The starting design is an antibody Fv modelled against Prp, a ribosomal-processing cysteine protease from Agathobacter. Every structure and binding effect described here is computed, not measured.

Target: MIQISIDNDAITIDGHSEDAPHGQSVPCEAVTVLVNTYIASLAEYKEPKYELWSGHFAIKLDLIKYLEGTILTRAFKAGLEMVAQAYPEYISMI

Starting design: VH: EVKLHQSGAELVNPGASVKISCKAPGYTLTKGFVEWVKQRPGHGLEWIGEIHPASGESNYNEKFKDKATFTADTSSNTAYMQLSSLTSDDSAVYYCAKKDLKYWGQGTTVTVSS VL: DIELTQSPSSMYASLGERVTITCKASQDVSKYVNWFQQKPGKSPKTLIYHSSKLFDGVPSRFSGSGSGQDYSLIISSLEFEDMGIYYCLQDSDDTDTFGGGTKLELK

The predicted pose of the binder on its target:
């Protein structure tokens, strides 16, 4: 189960899809692409500060409240909501 | 490669103010942050702070909060730093930089006369 | 405020030597340490960012490592063009802090 937590101060993503090994499951791959795209896009404006390892992503929003950062964060949140709705057995918004 | 161009050297009187400009021909300087750095002989590099030119949002090193003021002109694609109430301690080379200090201007030497 | 203690403050080294410059932070900076080289009369130049990532165009003899509070810049085989002053910087919070610098001179 992948658990996504979004609040005003942070976005946290923890866990793995239980149906396949790491990197071989559509829900895990979809989340990975969203995270990596978010990080790469932020870096065009200001290098983001985040935690990323197998089964874990976390980012504090206080350092990305500048113009481009808020736009990219809104897009990332929208993407996360879409994949959670597409894979409700594997991805939970909390 | 982003090349930043700063205004020329300044010789100024104590108590005066000076305004340093920073441009990047062919680059949208107002996207993301512009950063400012001071270098005095014997004191190394000091981060002064940064400005987001499109929003005007600024983060200052507390040491420089009463010394430096950042502005930007989006129509001319130019960032500025004003230094006020100049003293001999303000004699230094000042750099602008972009993309988390990855691209640097050539520096602007400010000399405060005695 | 996060302080960086850079060591040594100056050093002499021979061509071909392995050189190590260290940077110690007053608290954990989570690998948000960058390294810069400055030659006389020139602007600083990025070598390494995020502790170990080599910036584009920087020779592979430069490398960086570290975690927590302790970070290092390594020059595997010193070349004449590597003379200058080296600075570390932390950017883990909203205020960047430079180390005091290390002047590297030919022996």
């Amino acid at each position: 189960m992948i658990q996504i937590s979004i609040d005003n101060d942070a976005i946290t993503i923890d866990g793995h899809s239980e149906d396949a090994p790491h990197g071989q499951s559509v829900p895990c791959e979809a989340v990975t692409v969203l995270v990596n795209t978010y990080i790469a896009s932020l870096a065009e404006y200001k290098e983001p500060k985040y935690e990323l390892w197998s089964g874990h992503f976390a980012i504090k929003l206080d350092l990305i409240k500048y113009l481009e950062g808020t736009i990219l964060t809104r897009a990332f949140k929208a993407g996360l909501e879409m994949v959670a709705q597409a894979y409700p057995e594997y991805i939970s918004m909390i | 490669e982003v090349k930043l161009h700063q205004s020329g050297a300044e010789l100024v009187n104590p108590g005066a103010s000076v305004k340093i400009s920073c441009k990047a021909p062919g680059y949208t300087l107002t996207k993301g942050f512009v950063e400012w750095v001071k270098q005095r002989p014997g004191h190394g590099l000091e981060w002064i702070g940064e400005i987001h030119p499109a929003s005007g949002e600024s983060n200052y090193n507390e040491k420089f909060k009463d010394k430096a003021t950042f502005t930007a002109d989006t129509s001319s694609n130019t960032a500025y730093m004003q230094l006020s109430s100049l003293t001999s301690d303000d004699s230094a080379v000042y750099y602008c930089a972009k993309k988390d200090l990855k691209y640097w201007g050539q520096g602007t030497t400010v000399t405060v006369s005695s | 405020d996060i302080e960086l203690t850079q060591s040594p403050s100056s050093m002499y080294a021979s061509l071909g030597e392995r050189v190590t410059i260290t940077c110690k932070a007053s608290q954990d900076v989570s690998k948000y340490v960058n390294w810069f080289q400055q030659k006389p009369g020139k602007s600083p130049k990025t070598l390494i960012y995020h502790s170990s990532k080599l910036f584009d165009g920087v020779p592979s003899r430069f490398s960086g490592s570290g975690s927590g509070q302790d970070y290092s810049l390594i020059i595997s085989s010193l070349e004449f063009e590597d003379m200058g002053i080296y600075y570390c910087l932390q950017d883990s919070d909203d205020t960047d802090t430079f180390g005091g610098g290390t002047k590297l001179e030919l022996k």

Numbering runs sequentially along each chain, not by an antibody scheme. Binder residues are marked heavy or light.

The Fv sits mainly on two target loops, K46–K49 and K65–Y66, and their flanking helices. Heavy E50, heavy K102 and light D91 form salt bridges with target K46, E47 and K49 respectively. Heavy F33, heavy H52 and light Y32 supply aromatic packing. Each trial is compared with the parent sequence, the best design so far.

## Trial 1

Up, down or flat: where does heavy F33M/light Y32T send binding?

Prediction: Sharply down. Heavy F33 in CDR-H1 rests against target K46 and Y66, while light Y32 in CDR-L1 lies against target K49 and hydrogen-bonds to the Y50 backbone. The variant has no reliable pose, perhaps because flexible methionine and short threonine cannot replace two broad rings.

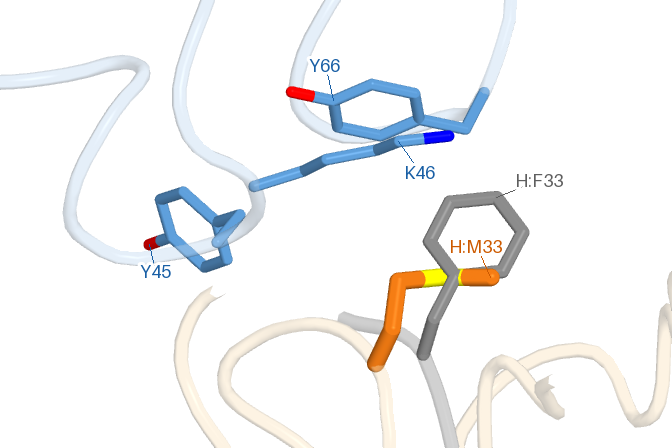
Heavy F33M beside target Y45, K46 and Y66, with the old side chain gray, the new one orange and target residues blue. Each close-up shows one of several predicted models, with close polar atoms joined by dashes; the text counts only contacts that most of the models share.

## Trial 2

Could you tell me whether heavy E57R/light Y32D tends to improve or spoil binding?

Prediction: It tends to spoil it. Heavy E57 in CDR-H2 only grazes target K65 and Y66, and arginine brings positive charge near that lysine. Aspartate could complement target K49 but gives up the light Y32 ring. No dependable pose emerges to distinguish these effects.

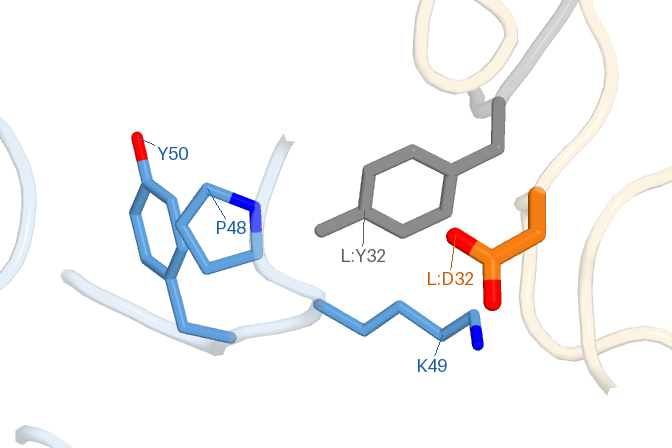
Light Y32D with target P48, K49 and Y50.

## Trial 3

Is heavy T28N/P53A with light S51A/S92N an improvement over the parent sequence?

Prediction: No, it is on par. The first three positions make no lasting target contact before or after. Light S92 in CDR-L3 brushes target K49 and L63, and asparagine brushes only L63, so little changes at the interface.

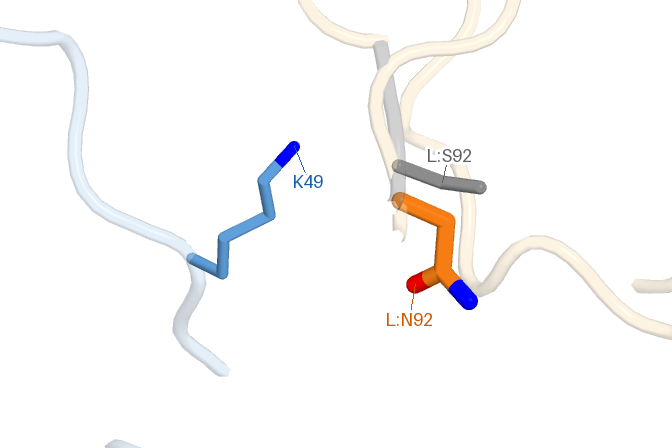
Light S92N near target K49.

## Trial 4

May I ask whether heavy D100P/light D91L is bad news for binding?

Prediction: Yes, very bad news. Heavy D100 in CDR-H3 lies against target K46 and E47 and hydrogen-bonds to the E47 backbone. Light D91 in CDR-L3 pairs with target K49. Neither new side chain can hydrogen-bond, and proline restricts the loop, which may explain the uncertain placement.

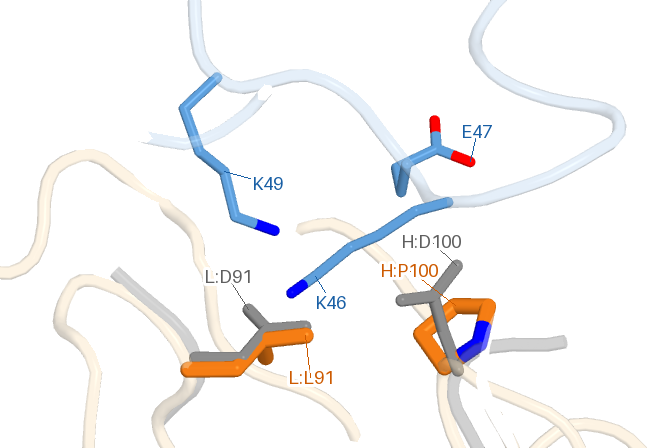
Heavy D100P and light D91L laid onto the parent's pose, with target K46, E47 and K49.

## Trial 5

Does heavy H52A with light Y32W/D91L/S92E move binding up, down or not at all?

Prediction: Far down. Alanine removes the CDR-H2 histidine that contacts target Y66 and L67 and hydrogen-bonds to E68. Around target K49, the ring grows, the salt-bridge partner disappears and a neighbouring acid arrives. Without a settled pose, no single mutation can be blamed.

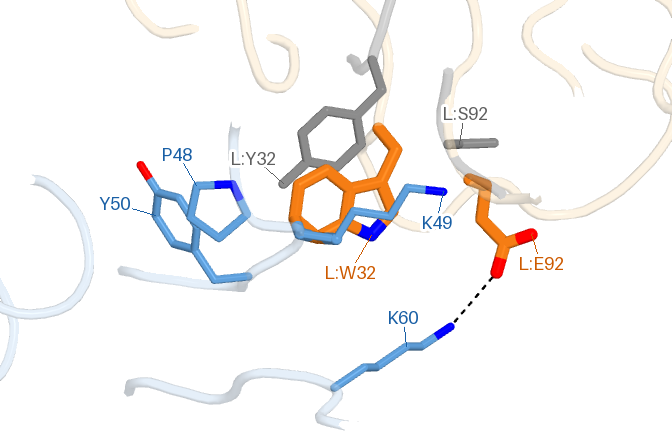
Light Y32W and S92E with target P48, K49, Y50 and K60.

## Trial 6

Would heavy G32R/E50D with light Y32K/D91L tend to improve or spoil binding?

Prediction: It tends to spoil it badly. Heavy G32 hydrogen-bonds through its backbone to target E68, where arginine may crowd CDR-H1. Aspartate shortens heavy E50's reach toward target K46, and target K49 would face a lysine while losing its acidic partner. These are inferences, since the pose is unresolved.

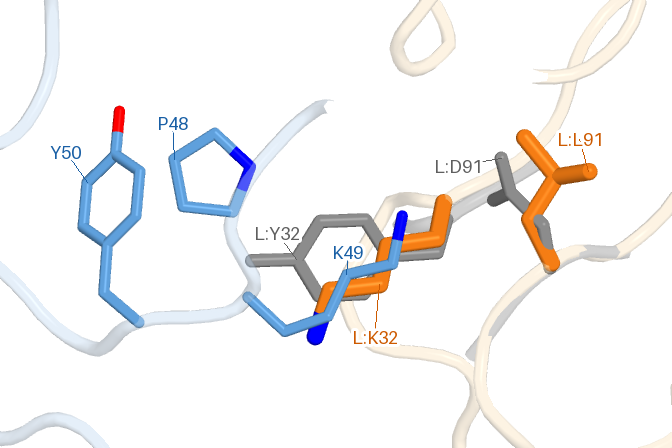
Light Y32K and D91L laid onto the parent's pose, with target P48, K49 and Y50.

## Trial 7

Does heavy K99Y/D100K improve on the parent sequence?

Prediction: No, it is a long step backward. In CDR-H3, heavy K99 lies against target E44, and heavy D100 sits near the like-charged target E47. Lysine would relieve that repulsion, but the variant finds no convincing pose. The larger side chains may not fit.

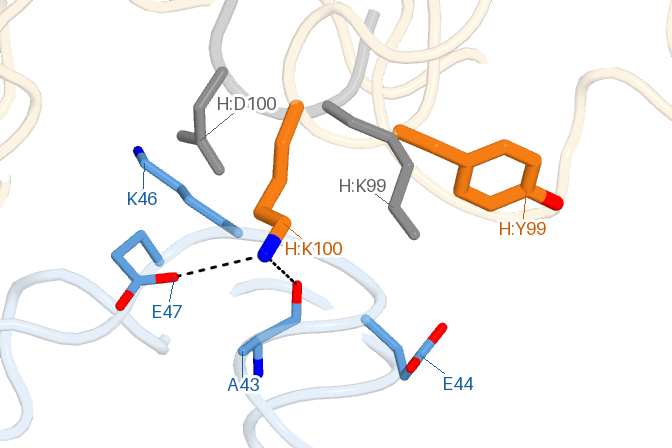
Heavy D100K and K99Y with target A43, E44, K46 and E47.

## Trial 8

Is heavy G32I/light Y32S bad news for binding?

Prediction: Yes, seriously bad. Branched isoleucine may distort the backbone that reaches target E68, while serine offers little surface to target K49. The model cannot place this variant with confidence.

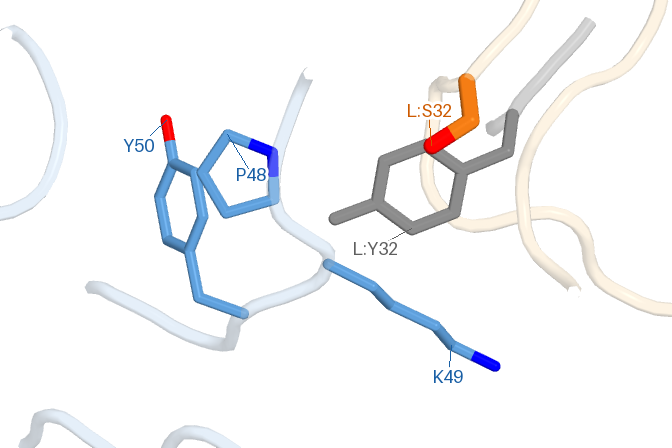
Light Y32S with target P48, K49 and Y50.

## Trial 9

Up, down or flat: how does heavy K102R/light Y32R affect binding?

Prediction: Steeply down. Heavy K102 in CDR-H3 pairs with target E47, and arginine keeps the charge but changes its shape. The light-chain arginine replaces a ring with a positive charge beside target K49. Either might contribute to the loss of a clear pose.

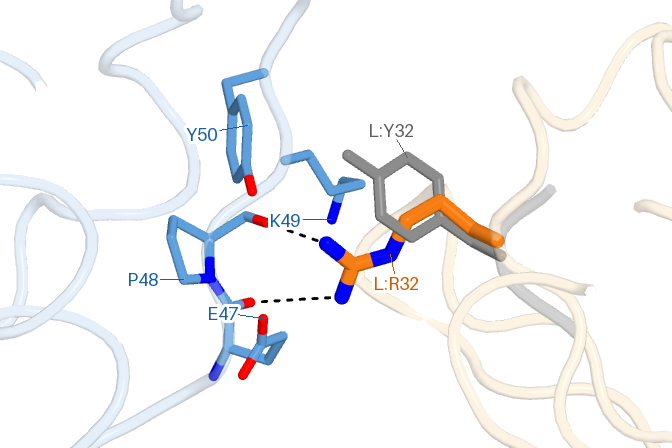
Light Y32R with target E47, P48, K49 and Y50.

## Trial 10

Please tell me whether heavy F33Y/E50Y/K102N with light Y49W tends to improve or spoil binding.

Prediction: It tends to spoil it severely. The variant removes the charged partners of target K46 and E47, a plausible reason it has no trustworthy pose. It also adds a hydroxyl to the ring against target Y66 and enlarges light Y49, a framework residue without regular target contact.

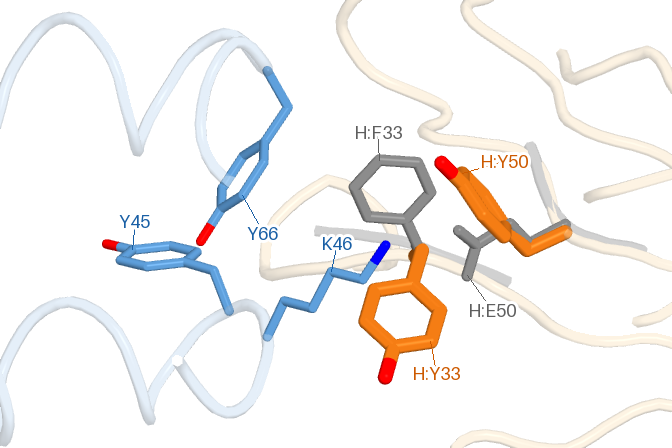
Heavy F33Y and E50Y laid onto the parent's pose, with target Y45, K46 and Y66.

## Trial 11

Is heavy F33Y/E50R an improvement over the parent sequence?

Prediction: No, it is a major step backward. Arginine in CDR-H2 would turn the salt bridge with target K46 into repulsion, and the pose is again uncertain. Heavy F33Y accompanies the loss of this acid both times, so its own effect is unknown.

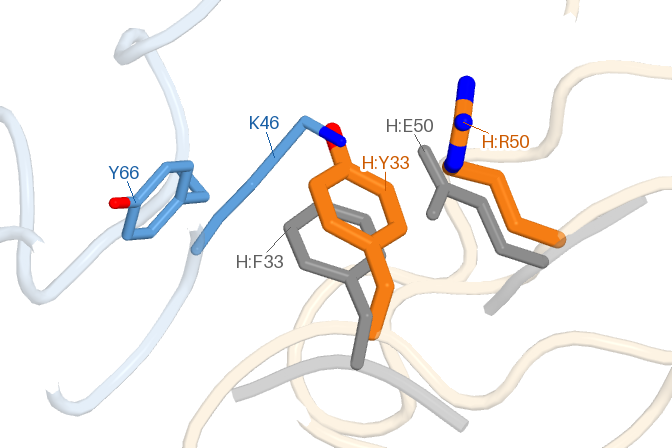
Heavy F33Y and E50R with target K46 and Y66.

## Trial 12

If you don't mind my asking, is heavy N59H/D100T bad news for binding?

Prediction: No, neither good nor bad. Heavy position 59 in CDR-H2 skims target K46 either way. Threonine keeps the packing and backbone hydrogen bond with target E47 and removes the like charge, but loses contact with K46. Those changes may cancel.

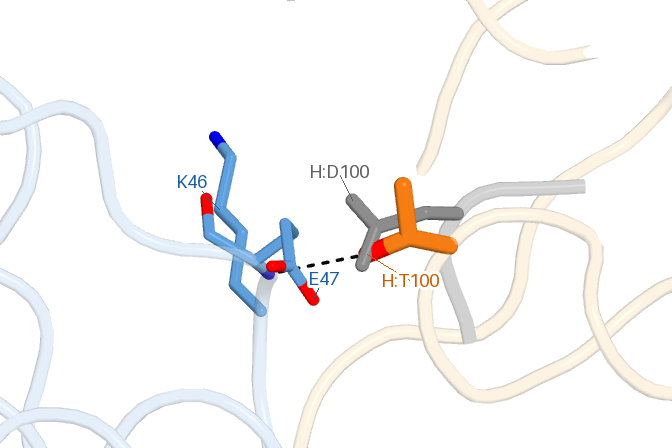
Heavy D100T with target K46 and E47.

## Trial 13

Is binding up, down or flat with heavy K31I/D100R/K102Y and light D94L?

Prediction: Down by a wide margin. Heavy K31 rests on target Y45, and light D94 grazes target L63; both become hydrophobic. Target E47 loses its lysine partner, and no firm pose emerges. As in trial 7, a long basic residue may fit poorly at heavy 100.

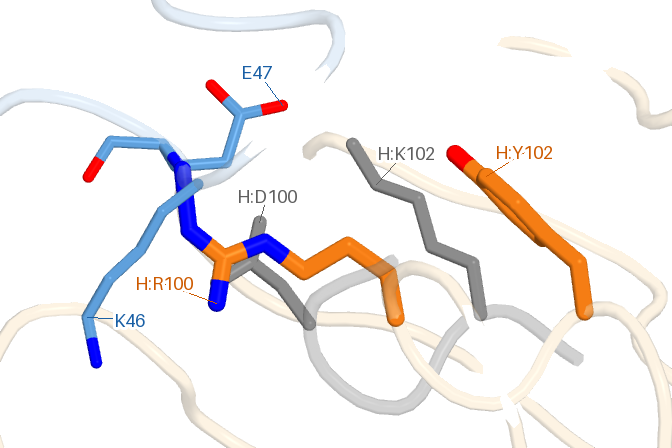
Heavy D100R and K102Y with target K46 and E47.

## Trial 14

Do you expect light Y32R/D94A to improve or spoil binding?

Prediction: It tends to spoil it. Arginine hydrogen-bonds to the target P48 backbone but loses tyrosine's contacts with K49 and Y50, and alanine drops a faint contact with target L63. Light H50 gains a hydrogen bond to target E47, while light D91 loses its salt bridge. Poorer packing around target K49 is a plausible cause.

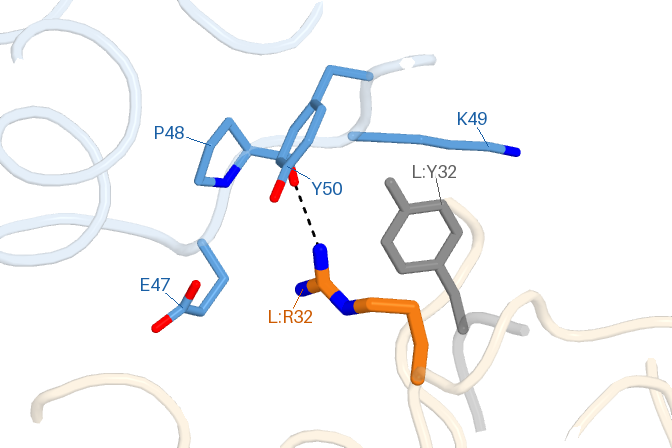
Light Y32R with target E47, P48, K49 and Y50.

## Trial 15

Is heavy E57Q/K99Q with light D91S/S92Y an improvement over the parent sequence?

Prediction: Yes, an improvement, and all four mutations are carried forward. Neutral heavy Q57 settles against target Y66, which the glutamate only grazed. Heavy Q99 largely withdraws from target E44. Light S91 loses the salt bridge to target K49 but keeps its backbone hydrogen bond, and light Y92 still just brushes target K49 and L63.

Packing on target Y66 may help, though no mutation is isolated. The K49 salt bridge appears dispensable in this combination.

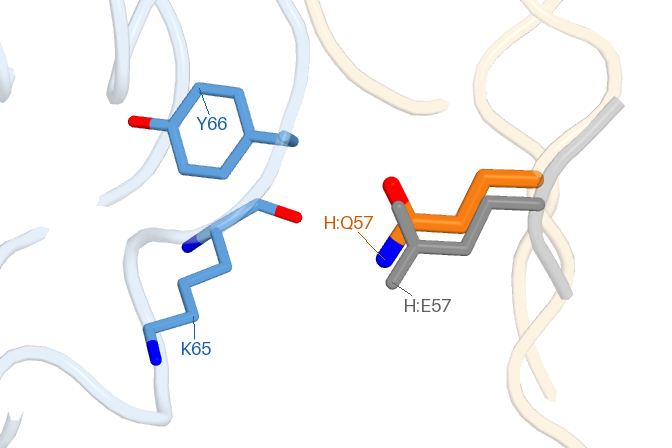
Heavy E57Q with target K65 and Y66.

## Trial 16

May I ask whether heavy A54R/light Y32W is bad news for binding?

Prediction: No, it is very good news, and both mutations are kept. Heavy A54 in CDR-H2 hardly reaches target L67, whereas arginine lies along it and forms a salt bridge with target E68. Tryptophan's larger ring spreads across target E47, P48, K49 and Y50, keeping the Y50 backbone hydrogen bond but losing the parent's bond to P48. Light S91 gains a hydrogen bond to target K49, while heavy H52 loses packing on target E68.

Either mutation could drive the predicted gain. Light Y32W also appears in trial 5, where the accompanying mutations may have masked any benefit.

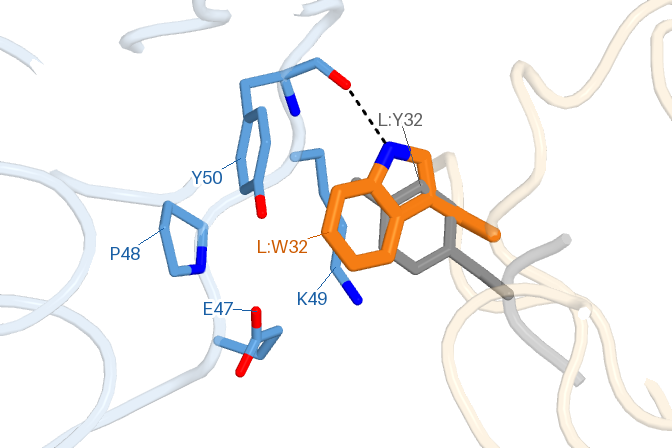
Light Y32W with target E47, P48, K49 and Y50.

## The best design

The trial 16 design, heavy A54R/E57Q/K99Q with light Y32W/D91S/S92Y, is best overall. It has a confidently modelled interface and is predicted to bind far better than the start.

Final design: VH: EVKLHQSGAELVNPGASVKISCKAPGYTLTKGFVEWVKQRPGHGLEWIGEIHPRSGQSNYNEKFKDKATFTADTSSNTAYMQLSSLTSDDSAVYYCAKQDLKYWGQGTTVTVSS VL: DIELTQSPSSMYASLGERVTITCKASQDVSKWVNWFQQKPGKSPKTLIYHSSKLFDGVPSRFSGSGSGQDYSLIISSLEFEDMGIYYCLQSYDDTDTFGGGTKLELK

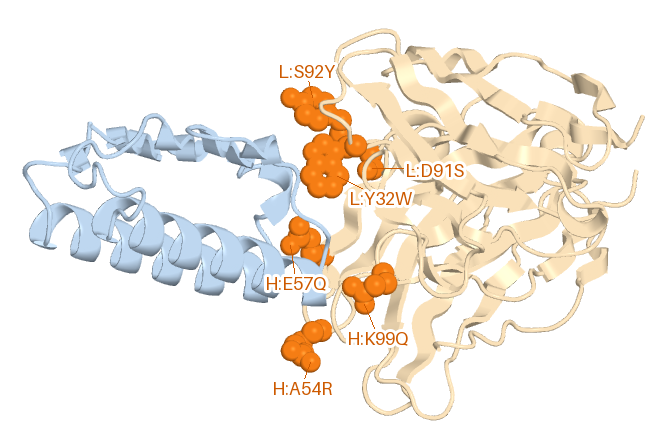
The whole final complex, with the target pale blue, the binder pale orange and side chains that differ from the start as orange spheres.

## What this target wants

The predictions favor a large aromatic at light 32 to cover target E47–Y50, with small, polar light S91 hydrogen-bonding to K49 and light Y92 resting on target K60. Around target K46, they favor the acid at heavy 50 and the ring at heavy 33. The target's K65–E68 stretch suits heavy H52 for packing and hydrogen bonding, neutral heavy Q57 against Y66, and long, basic heavy R54 reaching E68. Heavy 100 accommodates a short polar residue, aspartate or threonine, that bonds to the target E47 backbone.

They disfavor non-aromatic residues at light 32, leucine at light 91, bulk at heavy 32, proline or long basic residues at heavy 100, and loss of the heavy 50 acid. Since every trial combines mutations, these preferences are inferred from groups of changes.